User: The target is the bacterial outer membrane lipoprotein carrier protein LolA.

Target sequence: MQSLSFDFFQQTRGEMTGRPRKGSGQAVFYKKDGNSRMRWDYSSPDKQVLVSDGSVFSMYFENLKQMIVSPAETLNNDLTYSFFTGNGNLQKDFHILPPDKGTGGATEEVRTIKLVPRIPHSQVQDVHLWVTKSSLIRRMNIRDHFGTITVLNLSNIQVNTLVGMDEKRARSFFSFVPPEDTEIIEQ

Starting nanobody: EVQLVESGGGLVQPGRSLTLSCAASGFTVSDYPMGWYRQAPGKQRELVAAIKGEKTFYADSVKGRFTISRDNAKNSIYLQMNSLRPEDTALYYCARLPEGGSLGPPQYWGQGTQVTVSS

The two are predicted to dock like this:
């Protein structure tokens, strides 16, 4: 898989989430010649752009007028990023378990698995994935150590539709130039 | 406008205790998951402890020795560090943690406070 794009809808659940937070947008993952690039756009409720060209990772937050710029290596610890880049072997990084009792959602075409990080992750206790027979993720439930579950539902999934993208276009797409009133924070 | 200011670091002997403080402004600490990270020379930053509501999380390396707490009236979080070891030597950062499912590291960090444990 050299490219993956999708629409997403994200929401939180849990006892300590008094008002469930929701978000939606689009994501694109692109891998060529060993270089992984990513763009993740939240369009609702607030504009956010998370983008990496494989060297630099930038996070733009319109409501804060800030952009944080860091080395792309910071993404290596992000579980959501690892699931979509195709760099990870799930068995290497996770204990693969049957889903928790009552999880639901499995069908003949979609099965559910539970993933527990082999090395304790600072932000994630476990993940449930709903995956197709061709290994496409349709849904993720990410549980943090506080019992909050982030539900990520994917739609309009397109695989390898960007293969052969011209390099000039790819450099433009996997970058972001913020508005002039944006504070740049380098980390 | 968002600021996190750490204090309380210092040089201590192994086996002793130290309390770190983090004063927050520009947001209410009880509304977000908050945490302490540390970075030893030549190593990546690692989450040490975190708090949200009444729940806490600790890295295995500090569990049973460190305690995170929050004082909502002072809009602050604390890290009580007992039975300190030389491997706890690091620059300690207060951070507001991203909510689950978010990509990337925390967006708000303090400047850090140095803890050095040396015999």
């Amino acid at each position: 898989m050299q490219s993956l794009s999708f629409d997403f809808f994200q929401q939180t659940r849990g006892e300590m989430t008094g008002r469930p937070r929701k978000g939606s947008g689009q994501a694109v993952f692109y891998k060529k010649d060993g270089n992984s690039r990513m763009r993740w756009d939240y369009s609702s409720p607030d504009k956010q752009v998370l983008v990496s060209d494989g060297s630099v990772f930038s996070m733009y937050f319109e409501n804060l007028k800030q952009m944080i710029v860091s080395p792309a290596e910071t993404l290596n610890n992000d579980l959501t990023y690892s699931f979509f880049t195709g760099n990870g072997n799930l068995q290497k990084d996770f204990h693969i378990l049957p889903p928790d009792k009552g999880t639901g959602g499995a069908t003949e075409e979609v099965r559910t698995i539970k993933l527990v990080p082999r090395i304790p992750h600072s932000q994630v206790q476990d993940v449930h994935l709903w995956v197709t027979k061709s290994s496409l993720i349709r849904r993720m439930n990410i549980r943090d150590h506080f019992g909050t579950i982030t539900v990520l539902n994917l739609s309009n999934i397109q695989v390898n539709t960007l293969v052969g993208m011209d390099e000039k276009r790819a450099r433009s797409f996997f970058s972001f130039v913020p508005p002039e009133d944006t504070e740049i924070i380098e980390q | 406008e968002v600021q996190l200011v750490e204090s309380g670091g210092g040089l201590v002997q192994p086996g002793r205790s130290l309390t770190l403080s983090c004063a927050a402004s520009g947001f209410t600490v009880s509304d977000y998951p908050m945490g302490w990270y540390r970075q030893a020379p030549g190593k990546q930053r690692e989450l040490v402890a975190a708090i949200k509501g009444e729940k806490t999380f600790y890295a295995d390396s500090v569990k049973g020795r460190f305690t995170i707490s929050r004082d909502n009236a002072k809009n602050s979080i604390y890290l009580q560090m007992n039975s300190l070891r030389p491997e706890d030597t690091a620059l300690y950062y207060c951070a507001r943690l991203p909510e689950g499912g978010s990509l990337g590291p925390p967006q708000y960090w303090g400047q850090g406070t140095q803890v050095t444990v040396s015999s």

All structures and binding outcomes here are computed predictions, not measurements. What does A50V do to the binder?

Reply: Predicted affinity increases, and this design becomes the baseline. Ala50 in CDR2 rests against target Phe146, and valine keeps that contact with a larger nonpolar side chain. The binder also shifts: its Lys52 forms a salt bridge with target Asp144, and its Phe57 reaches target Phe146. The benefit may come from this repositioning as much as from valine itself.

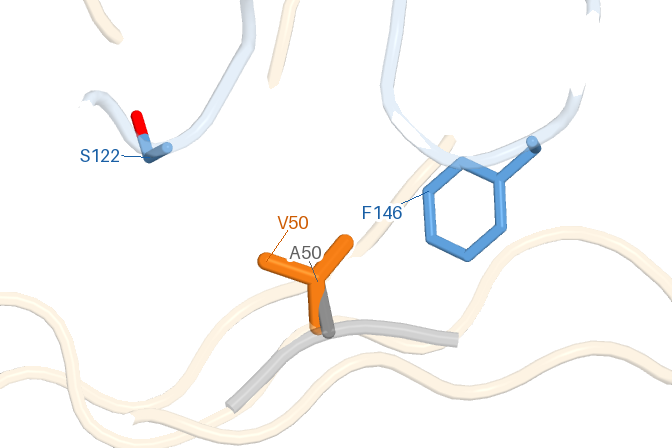
A50V beside target Ser122 and Phe146, with the old side chain gray, the new one orange and target residues blue. Here and below, any dashes link polar atoms that lie close in one sampled model; a bond that most other predictions lack is treated as absent in the text.

User: What about V50A+E99D+P105E?

Reply: This brings a predicted gain and is carried forward, with alanine back at position 50. In CDR3, Pro105 lies against target Phe57 and Met59, whereas Glu105, in a shifted pose, forms salt bridges with target Arg19 and Arg21. Shortening binder Glu99 to aspartate keeps its bridge to Arg19 but drops the one to Arg21. Charge pairing plausibly helps, though no replacement is isolated here.

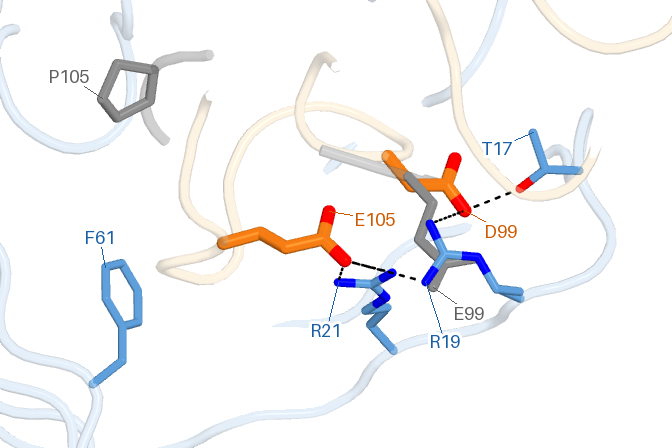
P105E and E99D near target Arg19 and Arg21, with the old binder overlaid on the new pose.

User: How does K52P+T56E+G104R fare?

Reply: Predicted affinity decreases sharply, and no reliable complex emerges. In the baseline, binder Lys52 touches target Met16, Thr17 and Phe146 and hydrogen-bonds to Thr148, while the binder's Gly104 backbone bonds to target Tyr81. Binder Thr56 makes little contact. Proline lacks lysine's reach and arginine may crowd CDR3, but their effects cannot be separated.

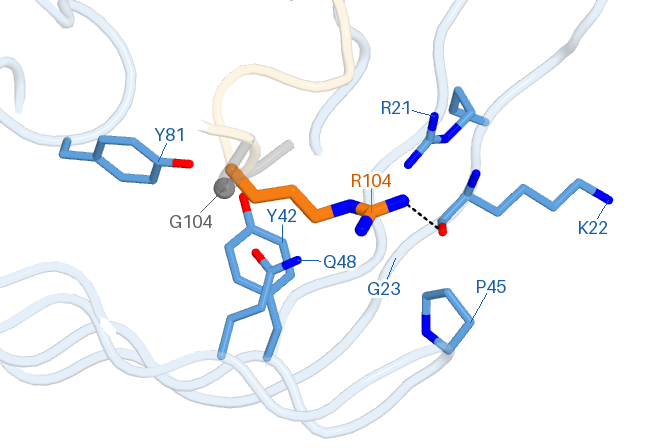
G104R among target Arg21, Tyr42, Gln48 and Tyr81.

User: And D31Y+D99T+Y108H?

Reply: The predicted loss is large, with the binder's placement uncertain. Beforehand, binder Asp31 and Asp99 engage target Arg19 through a backbone hydrogen bond and a salt bridge, respectively, and binder Tyr108 hydrogen-bonds to target Gln66. Removing negative charge near the arginine is one possible cause.

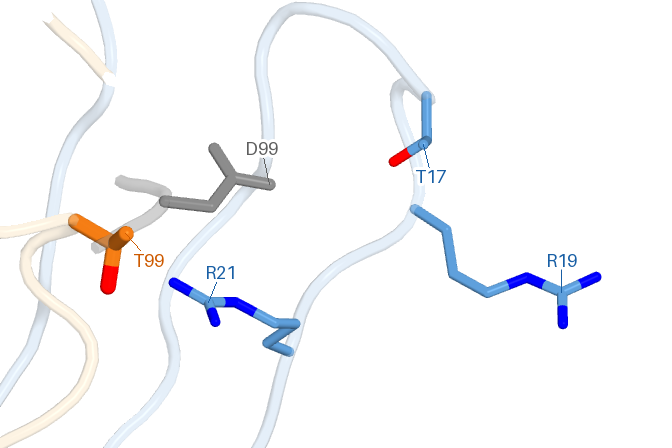
D99T beside target Thr17, Arg19 and Arg21.

User: What happens with F57D?

Reply: Predicted affinity is much lower. The binder's Phe57, in CDR2, sits against target His145 and Phe146. Aspartate still touches both, but a small charged group is probably a poor substitute for a ring against these aromatic neighbors.

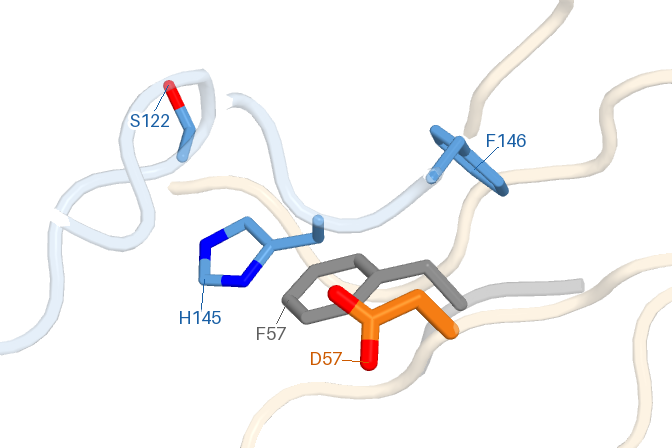
F57D next to target Ser122, His145 and Phe146.

User: What does L103N do?

Reply: It is expected to reduce affinity greatly. Binder Leu103 contacts target Gln10, Arg21 and Lys22 in this baseline model, though other models put it near Leu50 and Tyr81. Asparagine is similar in size but polar, and yields no dependable pose, suggesting that this CDR3 position needs hydrophobic character.

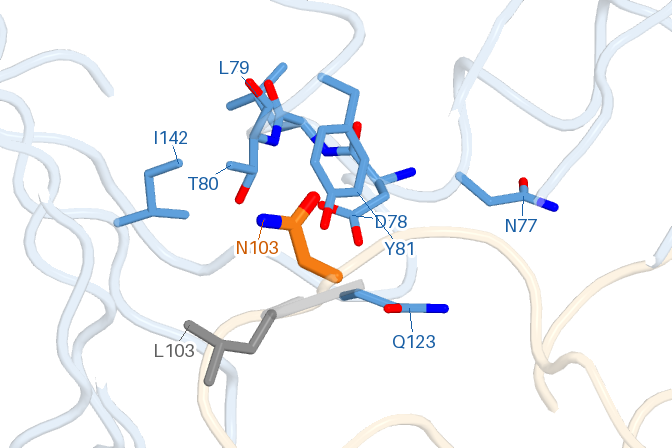
L103N overlaid on the earlier design's pose, near target Asp78, Thr80 and Tyr81.

User: How about G104Q?

Reply: Predicted affinity is higher, so Gln104 joins the baseline. Glycine offers only a backbone hydrogen bond to target Tyr81. Glutamine fits against target Gln10, Arg21 and Tyr42 and hydrogen-bonds to Gln10 and the Lys22 backbone, while its own backbone bonds to target Arg21 and Gln48. Its amide can both donate and accept hydrogen bonds, which seems to suit this polar site.

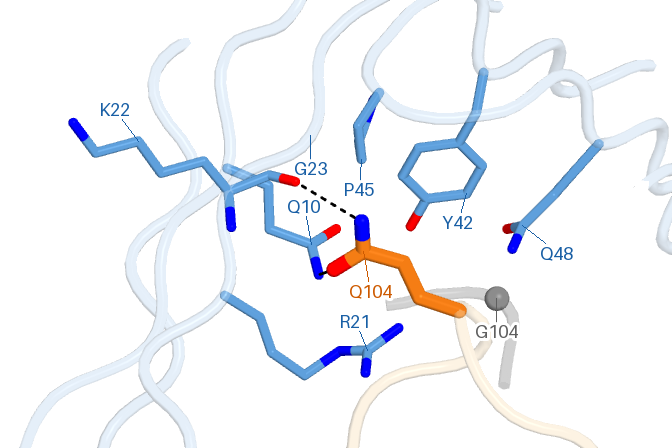
G104Q among target Gln10, Arg21, Lys22, Tyr42 and Gln48.

User: What is the effect of P106I?

Reply: Predicted affinity decreases. Binder Pro106 nestles against target Phe61, Leu64 and Ile68. Isoleucine loses the Ile68 contact, and binder Tyr108 loses its hydrogen bond to target Gln66. Both side chains are nonpolar, so proline's shape and rigid backbone probably matter.

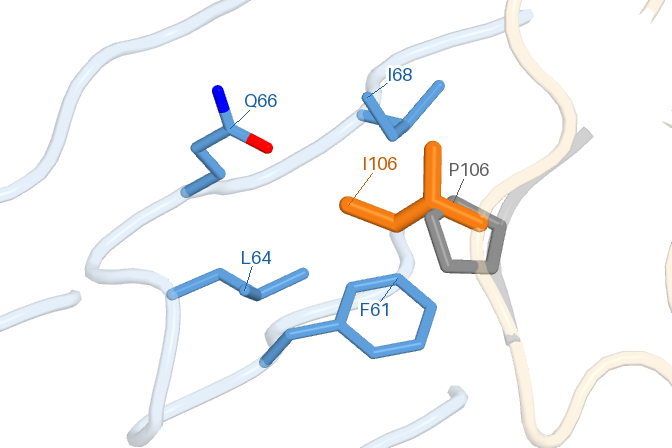
P106I beside target Phe61, Leu64, Gln66 and Ile68.

User: And F57H+Q104Y+P106G?

Reply: This design shows a large predicted loss. Binder His57 touches target His145 and Phe146, but Tyr104 trades glutamine's hydrogen bonds for contact with target Leu50, and Gly106 only grazes target Phe61. The binder's salt bridges from Asp99 and Glu105 to target Arg19 also disappear. The damage appears concentrated in CDR3, though histidine may contribute.

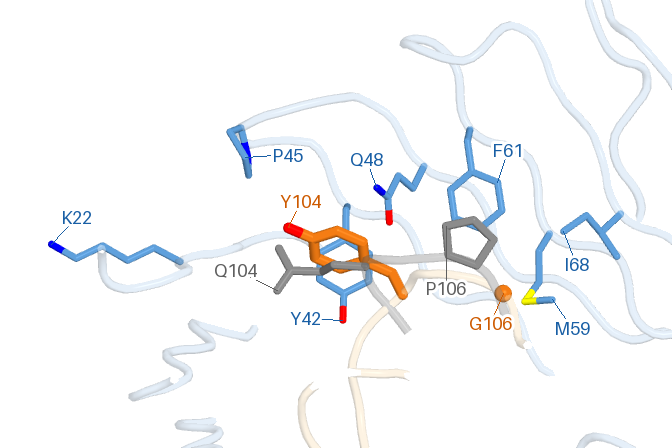
Q104Y and P106G near target Tyr42, Gln48, Phe61 and Ile68.

User: What does G101A do?

Reply: It is expected to reduce affinity. Binder Gly101 scarcely meets the target, whereas alanine presses against target residues Ile142 to Asp144 and Thr148 to Thr150. However, the pose shifts, taking framework Tyr37 and Leu47 off target Ser122 and breaking the bridge from binder Asp99 to target Arg19. Those losses apparently outweigh the new local contacts.

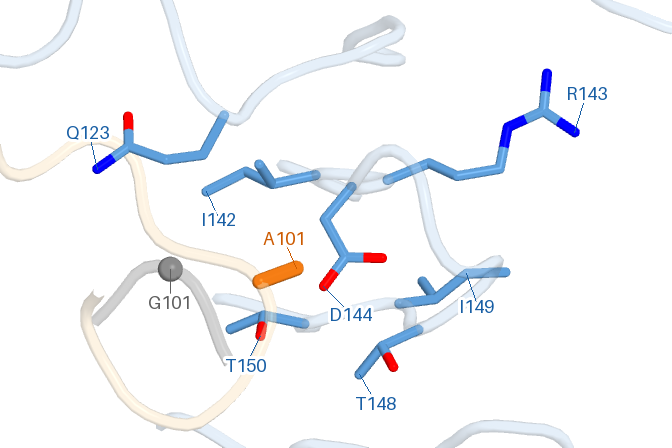
G101A alongside target Ile142, Asp144, Thr148 and Thr150.

User: How does I51L+T56V+F57G compare?

Reply: Predicted affinity is far lower, and the binder cannot be placed reliably. Its Ile51 and Thr56 only brush target Phe146 in the baseline, while its Phe57 leans on target His145. Losing that ring is a likely cause, consistent with F57D, although the other replacements may add to it.

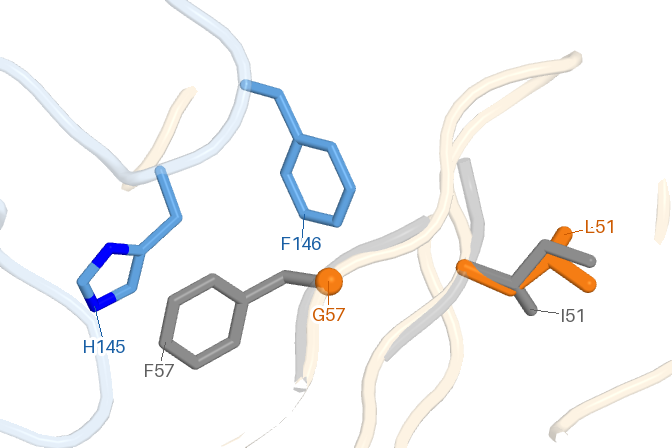
F57G and I51L overlaid on the earlier design's pose, beside target His145 and Phe146.

User: What about S102L+L103G+Q107I?

Reply: Predicted affinity is about the same, so the baseline stays. Binder Gly103 gives up leucine's packing against target Leu50 and Tyr81, and Ile107 gives up hydrogen bonds to target Gln123 and Gln187. Meanwhile, where binder Ser102 simply hydrogen-bonds to target Gln10, leucine lies against Gln10, Thr80, Ile142 and Thr150. The new leucine may compensate for the one removed next door.

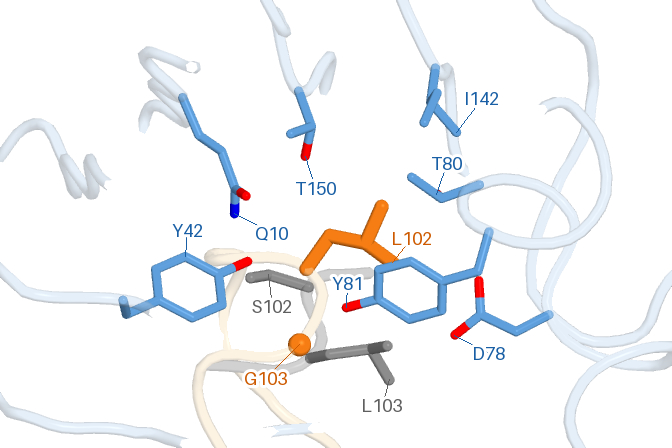
S102L and L103G among target Gln10, Thr80, Tyr81, Ile142 and Thr150.

User: And I51L+K52V+L97Y?

Reply: Predicted affinity decreases steeply, leaving no trustworthy pose. Binder Lys52 lies along target Met16 and Phe146 and hydrogen-bonds to Thr148 and the Met16 backbone, bonds that a valine side chain cannot make. Binder Ile51 and Leu97 have only marginal contact, which points toward the lysine, though a bulky Tyr97 could also interfere.

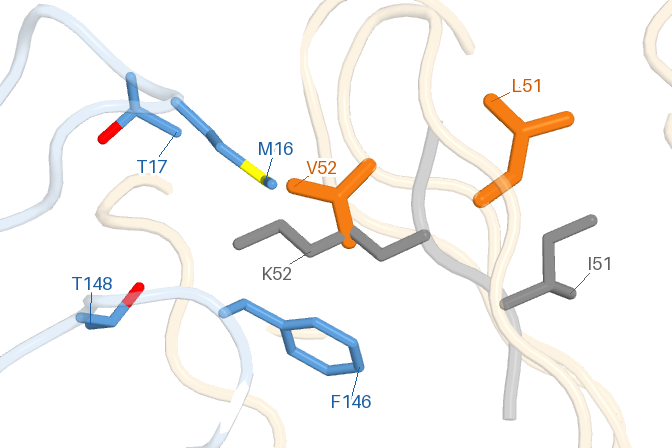
K52V and I51L near target Met16, Phe146 and Thr148.

User: What happens with E105S?

Reply: Predicted affinity is essentially unchanged, and the baseline keeps Glu105. Serine loses the salt bridges to target Arg19 and Arg21, but in a shifted pose it hydrogen-bonds to target Asp78 and the Asn77 backbone. The loop seems able to exchange one set of polar partners for another.

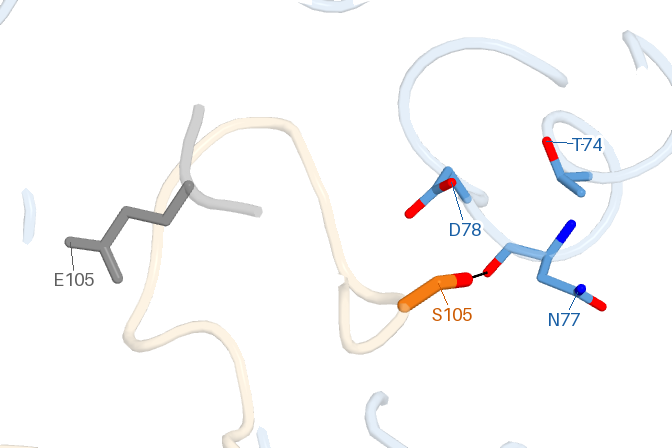
E105S near target Asn77 and Asp78, with the old binder overlaid on the new pose.

User: How does P33I+G101A+Q107I fare?

Reply: The combination is expected to enhance affinity and becomes the baseline. In CDR1, Pro33 has no consistent contact, whereas isoleucine reaches target Phe146. Binder Ala101 and Ile107 touch the target only lightly, and the Gly100 backbone gains a hydrogen bond to target Asp144. Ile33 is an appealing explanation, since G101A alone gives a predicted loss and Q107I removes hydrogen bonds, but no design isolates it.

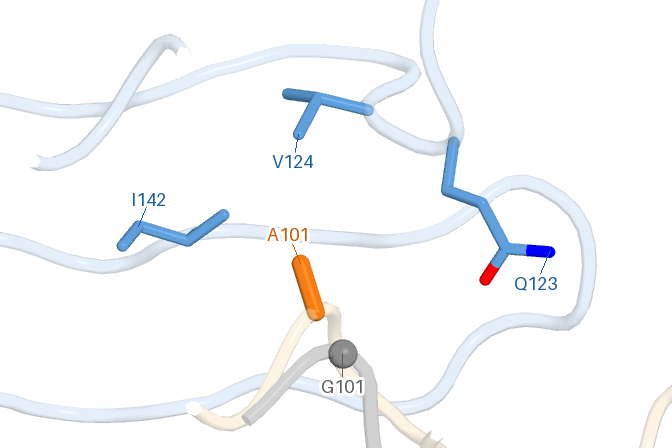
G101A near target Gln123, Val124 and Ile142.

User: What about P98T+Q104Y+E105M?

Reply: A large predicted loss follows. The pose shifts, and binder Tyr104 abandons glutamine's site by target Gln10 and Tyr42 for target Trp40, Leu50, Phe57 and Asp78. Binder Met105 cannot keep the salt bridge to target Arg21, and position 98 makes little contact either way. Since E105S is tolerated, the tyrosine is the stronger suspect.

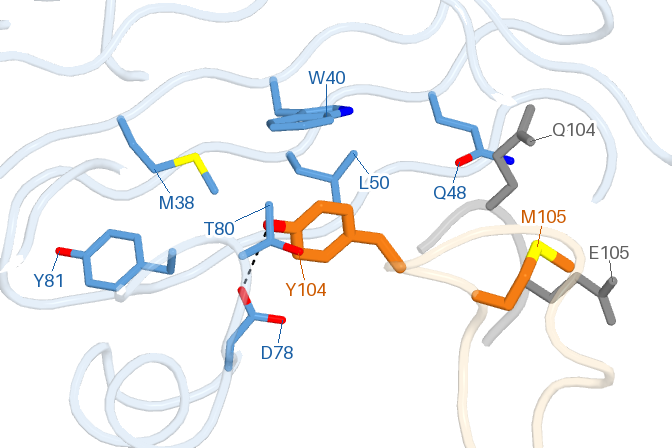
Q104Y and E105M near target Trp40, Leu50 and Asp78, with the old binder overlaid on the new pose.

User: What does Q104G do?

Reply: Predicted affinity is much lower. Glycine makes backbone hydrogen bonds to target Tyr42 and Gln48, but glutamine's bonds to target Gln10 and Lys22 vanish, as do those from binder Gly100 to target Asp144 and Thr150. This single reversal supports a direct role for the glutamine side chain.

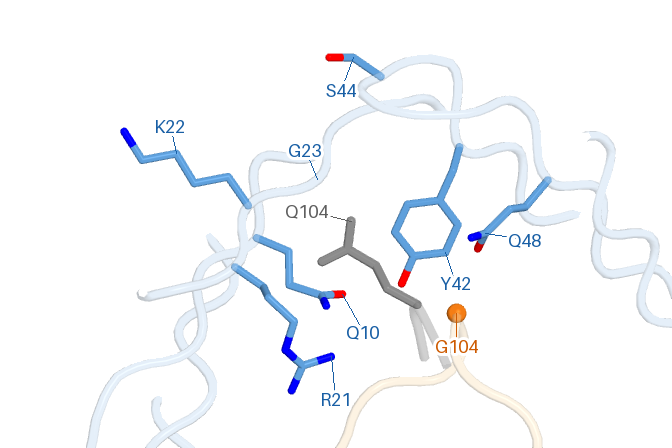
Q104G among target Gln10, Lys22, Tyr42 and Gln48.

User: Which design is best overall, and what does this target want?

Reply: The best carries P33I+E99D+G101A+G104Q+P105E+Q107I, and its predicted affinity is far higher than the starting nanobody's, with a confidently modeled interface.

Its sequence: EVQLVESGGGLVQPGRSLTLSCAASGFTVSDYIMGWYRQAPGKQRELVAAIKGEKTFYADSVKGRFTISRDNAKNSIYLQMNSLRPEDTALYYCARLPDGASLQEPIYWGQGTQVTVSS

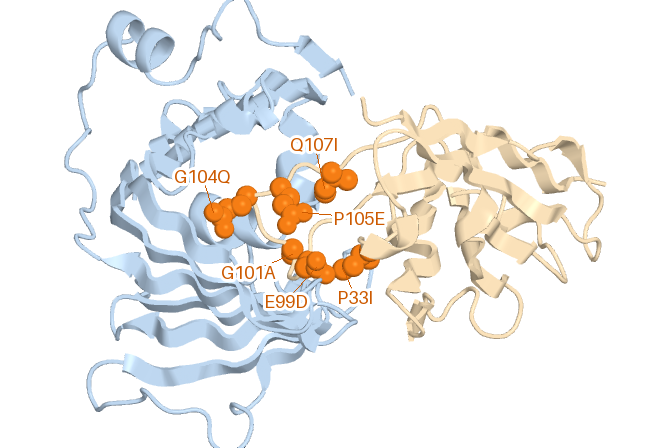
The final complex, with the target pale blue, the binder pale orange and side chains that differ from the start as orange spheres.

The predictions favor a binder that surrounds target His145 and Phe146 with an aromatic ring at position 57, probably a nonpolar side chain at 33, and a lysine at 52 that also reaches target Thr148.

In CDR3, they most clearly favor glutamine at 104, hydrogen-bonded to target Gln10 and the Lys22 backbone. They also favor leucine at 103 near target Trp40, Tyr42 and Tyr81, though one at 102 may substitute, and proline at 106 against target Phe61, Leu64 and Ile68. Binder Glu105 pairs with target Arg21, but serine does about as well.

The predictions argue against aspartate at binder position 57, asparagine at 103, glycine at 104 and isoleucine at 106. On the less direct evidence of combined replacements, they also disfavor removing Lys52 or placing tyrosine at 104.